# Side-chain swaps in a minibinder against a helix-turn-helix domain-containing protein

Target sequence: MDAMFEAFESLKQEIIQEVLSEVRKELADVKQTNQVSNKTIGVKEACEIIGMSRNPFMAIVKAGKIPYHMAGTHFRFDQRDIEYYKAKMKVKKKVKGISA

Starting binder sequence: PKSESEKEVKKEIAEIAKGQVDDKFAELKLRFYKEVKRRSGDSPEKYRDYFKEYKKFNKSLDKLKEELMRRIDSLAED

The target, a helix-turn-helix domain-containing protein, presents an extended, mostly helical site. A hydrophobic stripe runs from target Met4, Phe5 and Phe8 through Ile15, Val19 and Leu20 to Leu27 and Val30. A second target segment contributes Asp81, Tyr84, Lys88, Val91, Lys92 and Val95. The 78-residue binder lays helix 1 against both regions and helix 2 along the stripe.

All structures and binding outcomes here come from computational prediction, and none is measured. Each trial modifies the template, meaning the best design so far. Swaps always refer to the binder, and target residues are labelled as such.

## Trial 1: p.Arg31His and p.Arg71Ile

Arg31 in helix 1 rests on target Phe8. Arg71 in helix 2 meets target Leu20, close to the like charge of target Arg24. In a word, the predicted effect is neutral, and the template stands.

His31 keeps the aromatic contact, while Ile71 only grazes target Leu20, and Leu75 leaves target Val23. Lost packing may offset any relief from charge repulsion.

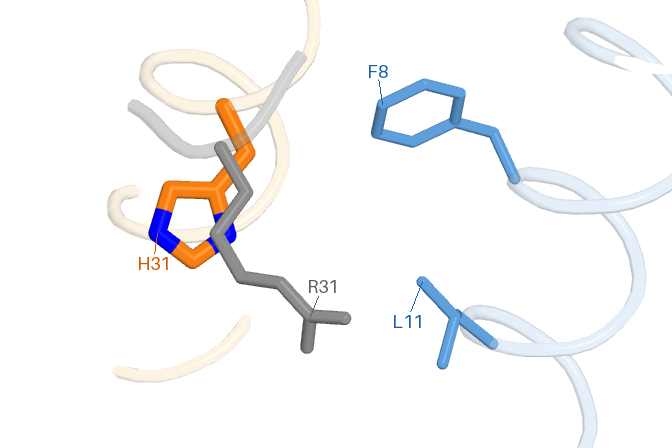
The p.Arg31His swap beside target Phe8 and Leu11, with the old side chain gray, the new one orange and target residues blue. Dashes in these pictures mark polar contacts in a single prediction; the text goes by what most predictions agree on, which may be fewer bonds.

## Trial 2: p.Lys10Arg and p.Ile72Glu

Lys10 in helix 1 lies against target Leu27 and Val30, and Ile72 in helix 2 skims target Val19 and Leu20. With both swaps introduced, predicted affinity falls, so neither is kept.

Arg10 retains only target Leu27, Glu72 meets target Val23, and several contacts along the stripe rearrange. A carboxylate is costly to place against hydrophobic surface, which could explain the decline, although the swaps are not tested separately.

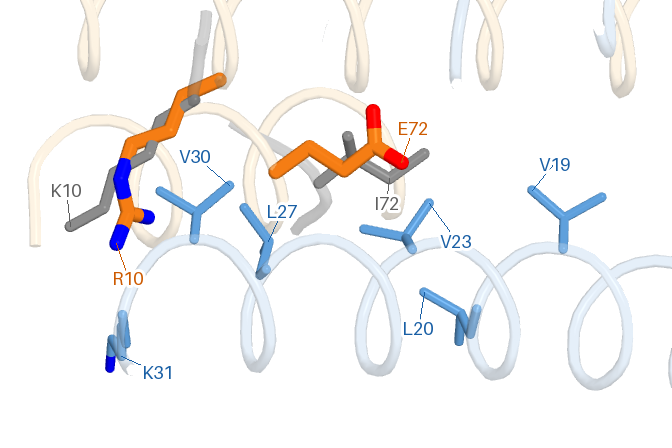
The p.Lys10Arg and p.Ile72Glu swaps with target Val19, Leu20, Val23, Leu27 and Val30.

## Trial 3: p.Gln20Phe and p.Ile72Arg

Gln20 in helix 1 brushes target Val95, and Ile72 sits at the edge of target Val19 and Leu20. Modelled affinity shows no real departure from the template, which is retained.

Phe20 reaches target Val19, Val95 and Ile98, whereas Arg72 finds no lasting partner. Ser5 and Glu6 lose their packing against target Tyr84, so gains and losses may cancel.

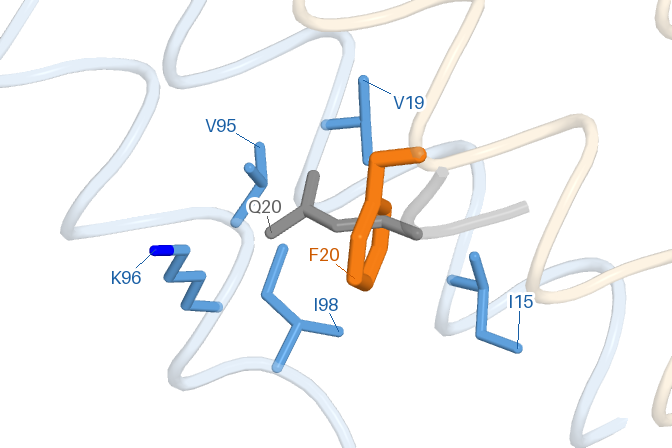
The p.Gln20Phe swap with target Val19, Val95 and Ile98.

## Trial 4: p.Ile16Val

Ile16 in helix 1 contacts target Val91, Lys92 and Val95. The one-word summary of the prediction is better, and this variant becomes the template.

Val16 keeps target Val91 and Val95 but releases target Lys92, while Leu64 gains target Ile16. Valine is β-branched like isoleucine but one carbon smaller, which perhaps lets the helices settle more comfortably.

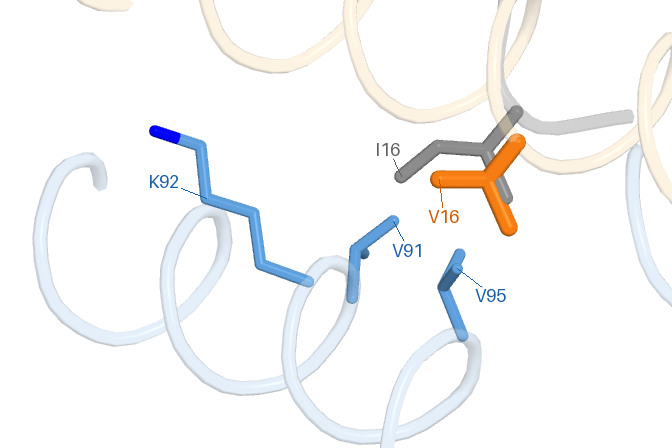
The p.Ile16Val swap with target Val91, Lys92 and Val95.

## Trial 5: p.Ser5Met and p.Lys56Arg

Ser5, early in helix 1, hydrogen-bonds to target Asp81 and touches target Tyr84. Lys56 in helix 2 has no consistent partner. With these swaps in place, computed affinity rises, and both are carried forward.

Met5 gives up the hydrogen bond but spreads across target Pro67, Asp81, Tyr84 and Tyr85. Arg56 remains unengaged, and Arg39 loses a salt bridge to target Asp2. A flexible, nonpolar methionine suits this ring-lined patch and is a plausible source of the gain, though only the pair is tested.

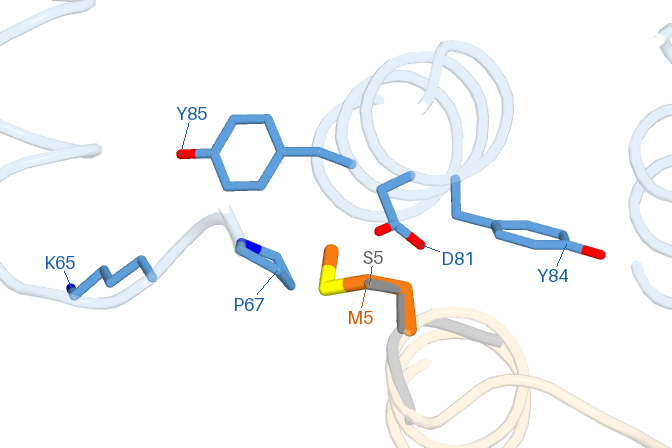
The p.Ser5Met swap with target Pro67, Asp81, Tyr84 and Tyr85.

## Trial 6: p.Glu27Gln

Glu27 in helix 1 makes no persistent contact with the target. Predicted affinity is about level with that of the template, which stays.

Gln27 is equally uninvolved, although Tyr50 picks up target Met1. The charge at this position probably matters little to the interface.

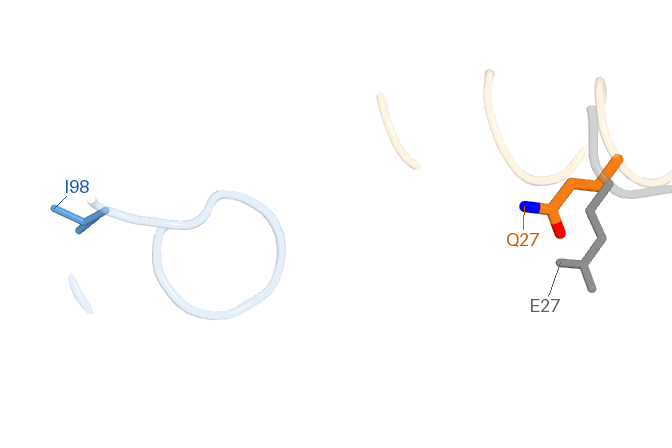
The p.Glu27Gln swap with target Ile98.

## Trial 7: p.Ile13Glu and p.Arg39Trp

Ile13 sits among target Val23, Glu26, Leu27 and Val91. Farther along helix 1, Arg39 touches target Met4. Put briefly, the prediction is far worse, and the pair is discarded.

Neither new side chain can be placed reliably, so any explanation rests on the template. Glu13 would bring a charge into a largely hydrophobic cluster, next to the like charge of target Glu26. That seems the likelier problem, but the bulky Trp39 may contribute.

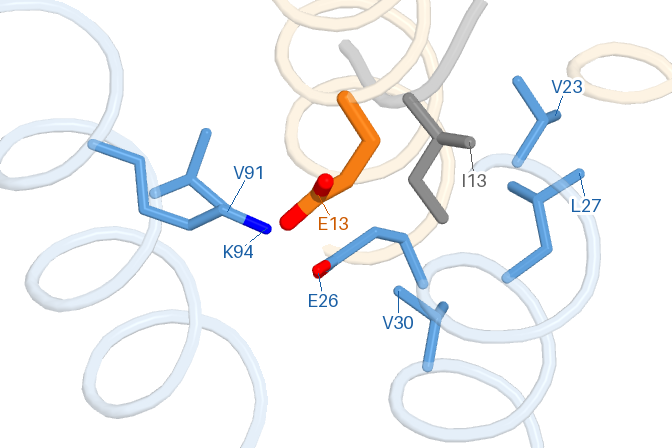
The p.Ile13Glu swap with target Val23, Glu26, Leu27 and Val91.

## Trial 8: p.Glu12Asp and p.Leu75Ile

Glu12 in helix 1 lies along target Lys88, Val91 and Lys92, and Leu75 in helix 2 meets target Val23. Once both are swapped, expected affinity drops, and the template is unchanged.

Asp12 forms salt bridges with both lysines but loses target Val91. Ile75 shifts to target Leu27, and Val9 loses target Val30. The new ion pairs may not repay the packing of the longer glutamate, though either swap could be responsible.

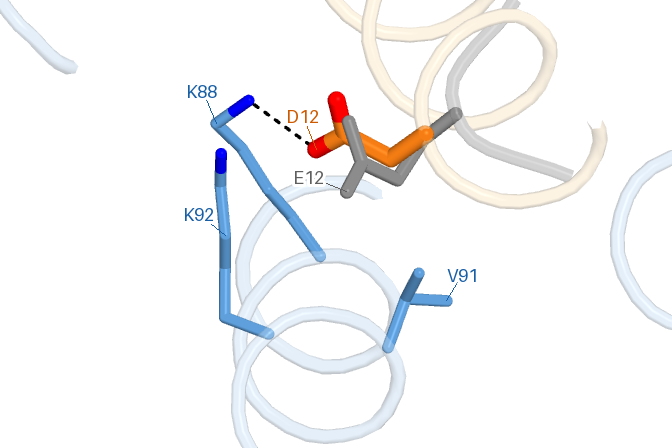
The p.Glu12Asp swap with target Lys88, Val91 and Lys92.

## Trial 9: p.Glu12Arg

Glu12, in contact with target Lys88, Val91 and Lys92, is now swapped alone. Modelled affinity shows a steep decline from the template, so glutamate stays.

Arg12 touches target Val91 and hydrogen-bonds to its backbone, but loses both lysines. A positive side chain is probably repelled by this basic patch, at a cost the hydrogen bond does not cover.

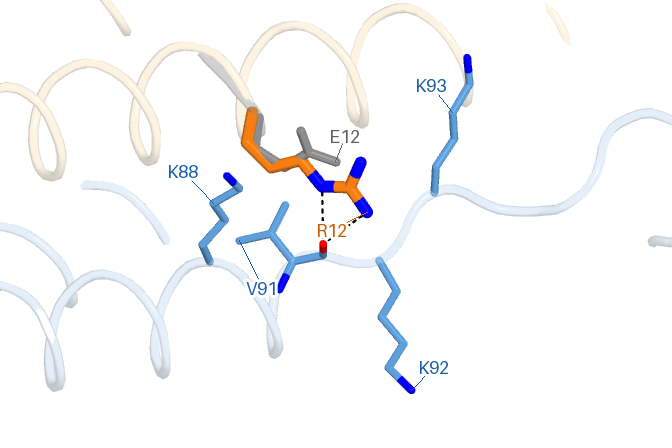
The p.Glu12Arg swap with target Lys88, Val91, Lys92 and Lys93.

## Trial 10: p.Lys10Arg and p.Arg71Tyr

Lys10 contacts target Leu27 and Val30, while Arg71 rests on target Leu20 near target Arg24. In a word, predicted binding is better, and both swaps enter the template.

Tyr71 keeps target Leu20 and hydrogen-bonds to target Arg24. Arg10 holds only target Leu27, Leu28 gains target Ile15, and Leu75 loses target Val23. Unlike isoleucine in trial 1, tyrosine removes the like charge while preserving packing and adding a polar contact. This may explain the gain, especially as Arg10 also appears in the unfavorable trial 2, but neither swap is isolated.

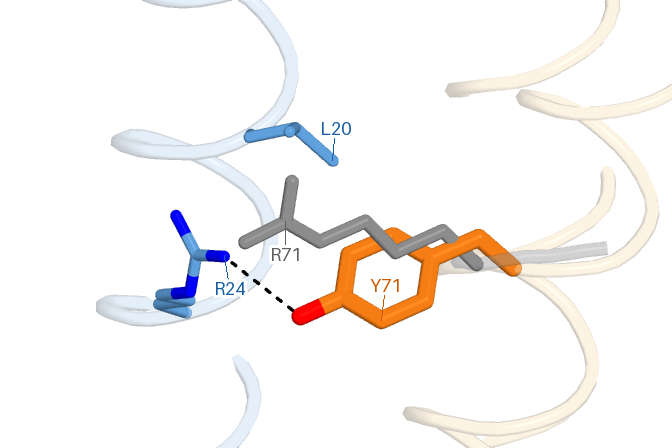
The p.Arg71Tyr swap with target Leu20 and Arg24.

## Trial 11: p.Glu12Arg

In the updated template, Glu12 still lies against target Lys88, Val91 and Lys92. With arginine introduced, computed affinity falls sharply, and the swap is rejected.

This time Arg12 keeps target Val91 and Lys92, losing only target Lys88. A large penalty in two templates, with different contacts, suggests that the charge reversal matters more than any particular pose.

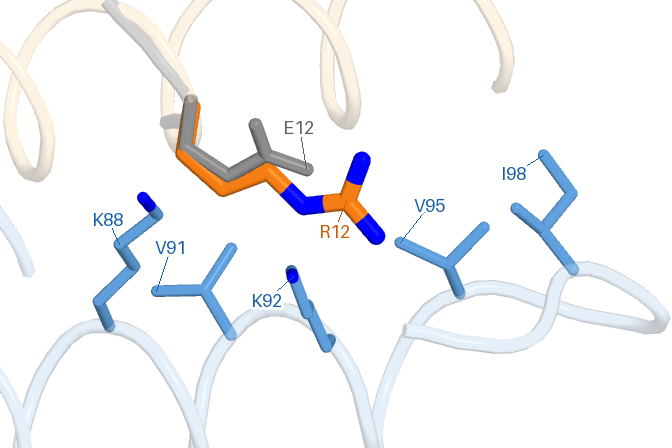
The p.Glu12Arg swap with target Lys88, Val91, Lys92 and Val95.

## Trial 12: p.Val21Met and p.Glu53Trp

Val21 in helix 1 touches target Val19, and Glu53 in helix 2 touches target Met1. Expected affinity shows no clear departure from the template, and neither swap is adopted.

Met21 keeps the same partner, and Trp53 adds target Phe5. Ile72 replaces Leu68 against target Leu20. The larger side chains appear to be accommodated, but their extra surface brings no evident benefit.

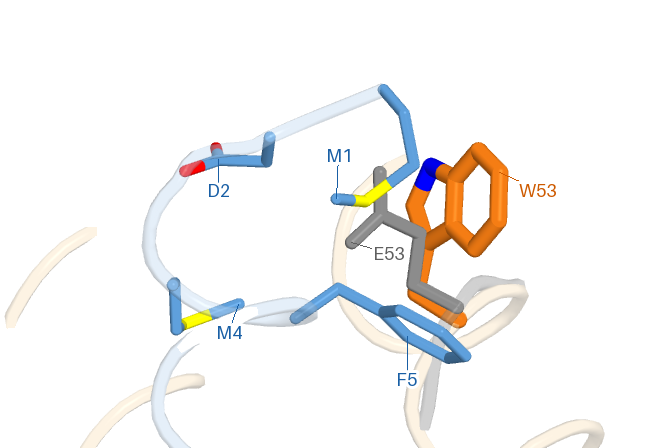
The p.Glu53Trp swap with target Met1 and Phe5.

## Trial 13: p.Glu35Asp and p.Arg56His

Glu35 in helix 1 lies against target Met4 and Phe8, and Arg56 now reaches target Phe5. The prediction is best summed up as neutral, leaving the template in place.

Asp35 and His56 preserve these contacts. This end of the site seems tolerant of shorter side chains at both positions.

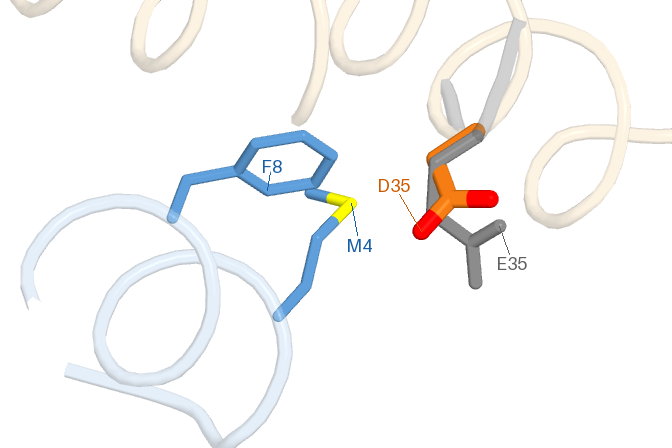
The p.Glu35Asp swap with target Met4 and Phe8.

## Trial 14: p.Ala17Leu and p.Glu53Met

Ala17 in helix 1 lightly brushes target Val19 and Val23, and Glu53 contacts target Met1. With the pair introduced, predicted affinity drops steeply, and the template is kept.

Leu17 presses against target Glu22 and Val23, and Met53 moves to target Phe5. Meanwhile, Val9 loses target Val30, and Glu12 loses target Val91 and Lys92. Leucine may wedge helix 1 away from these partners. The tolerance of Trp53 in trial 12 supports that reading without clearing Met53.

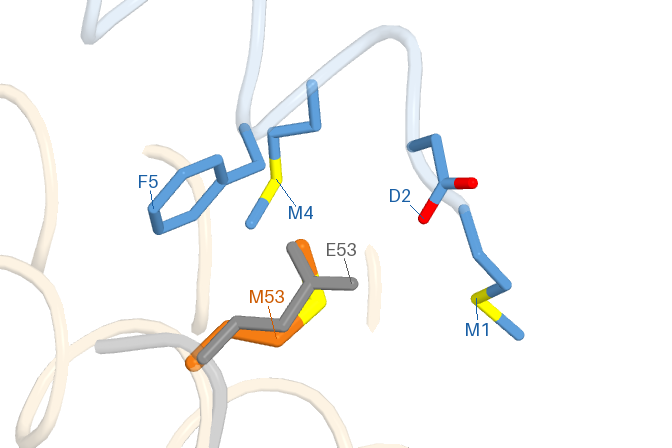
The p.Glu53Met swap with target Met1 and Phe5.

## Trial 15: p.Phe32Tyr and p.Asp49Glu

Phe32 in helix 1 nestles among target Met4, Phe5 and Phe8, and Asp49 in helix 2 meets target Met1. Modelled affinity roughly matches that of the template, which remains in use.

Tyr32 keeps the same neighbors, Glu49 has no stable partner, and Val36 gains target Met4. The ring probably does the same work with or without a hydroxyl.

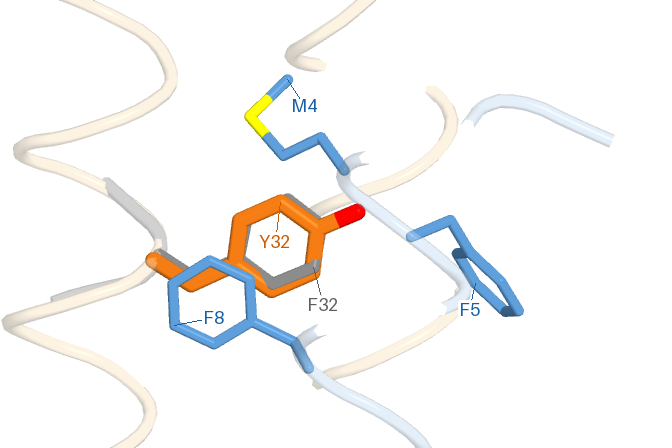
The p.Phe32Tyr swap with target Met4, Phe5 and Phe8.

## Trial 16: p.Glu35Phe

Glu35 rests against target Met4 and Phe8. In a word, the computed effect is neutral, and the swap is not retained.

Phe35 contacts the same residues, while Arg31 loses target Phe8 and Arg39 loses target Met4. The ring may simply take over surface that its neighbors already cover.

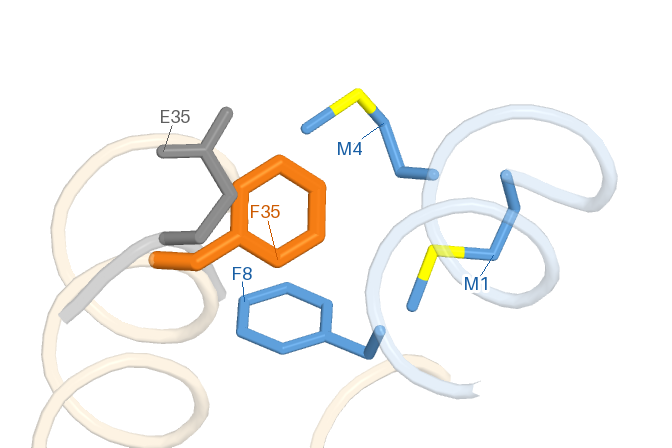
The p.Glu35Phe swap with target Met1, Met4 and Phe8.

## The design with p.Ser5Met, p.Lys10Arg, p.Ile16Val, p.Lys56Arg and p.Arg71Tyr

The best design overall is the template from trial 10, which includes the swaps from trials 4 and 5. It is predicted to bind far better than the starting design, and its interface is modelled with confidence.

Final binder sequence: PKSEMEKEVRKEIAEVAKGQVDDKFAELKLRFYKEVKRRSGDSPEKYRDYFKEYKRFNKSLDKLKEELMRYIDSLAED

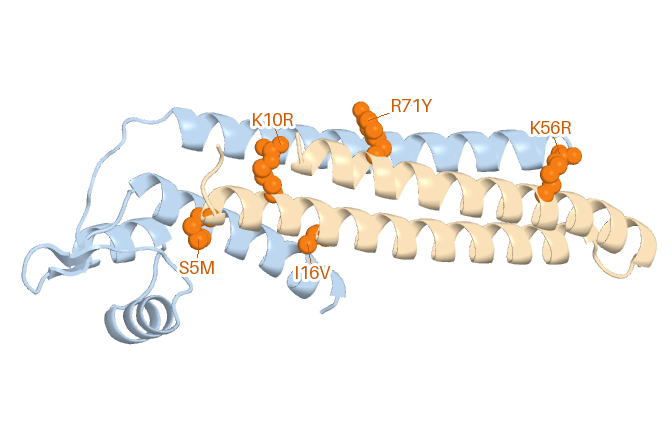
The whole final complex, with the target pale blue, the binder pale orange and side chains that differ from the start as orange spheres.

## What the predictions favor

On binder helix 1, the predictions favor glutamate at position 12 beside target Lys88 and Lys92, and the compact valine over isoleucine at 16. Both preferences rest on single swaps. Paired swaps suggest a flexible hydrophobic residue at 5, a branched hydrophobic residue at 13 and a small one at 17. On helix 2, they suggest tyrosine at 71, which can both cover target Leu20 and hydrogen-bond to target Arg24.

Binder Leu28, Phe57, Leu64 and Leu68 line the hydrophobic stripe, although they are never varied, and either phenylalanine or tyrosine appears to serve at 32. Positions 27 and 35 accept the alternatives tried without a predicted gain.

The clearest thing to avoid is a positive charge at position 12. Less certainly, the predictions disfavor a shorter acid there, carboxylates at 13 or 72, and added bulk at 17. Extra contacts alone do not reliably raise predicted affinity, and this target appears to reward side chains that match the local space and charge.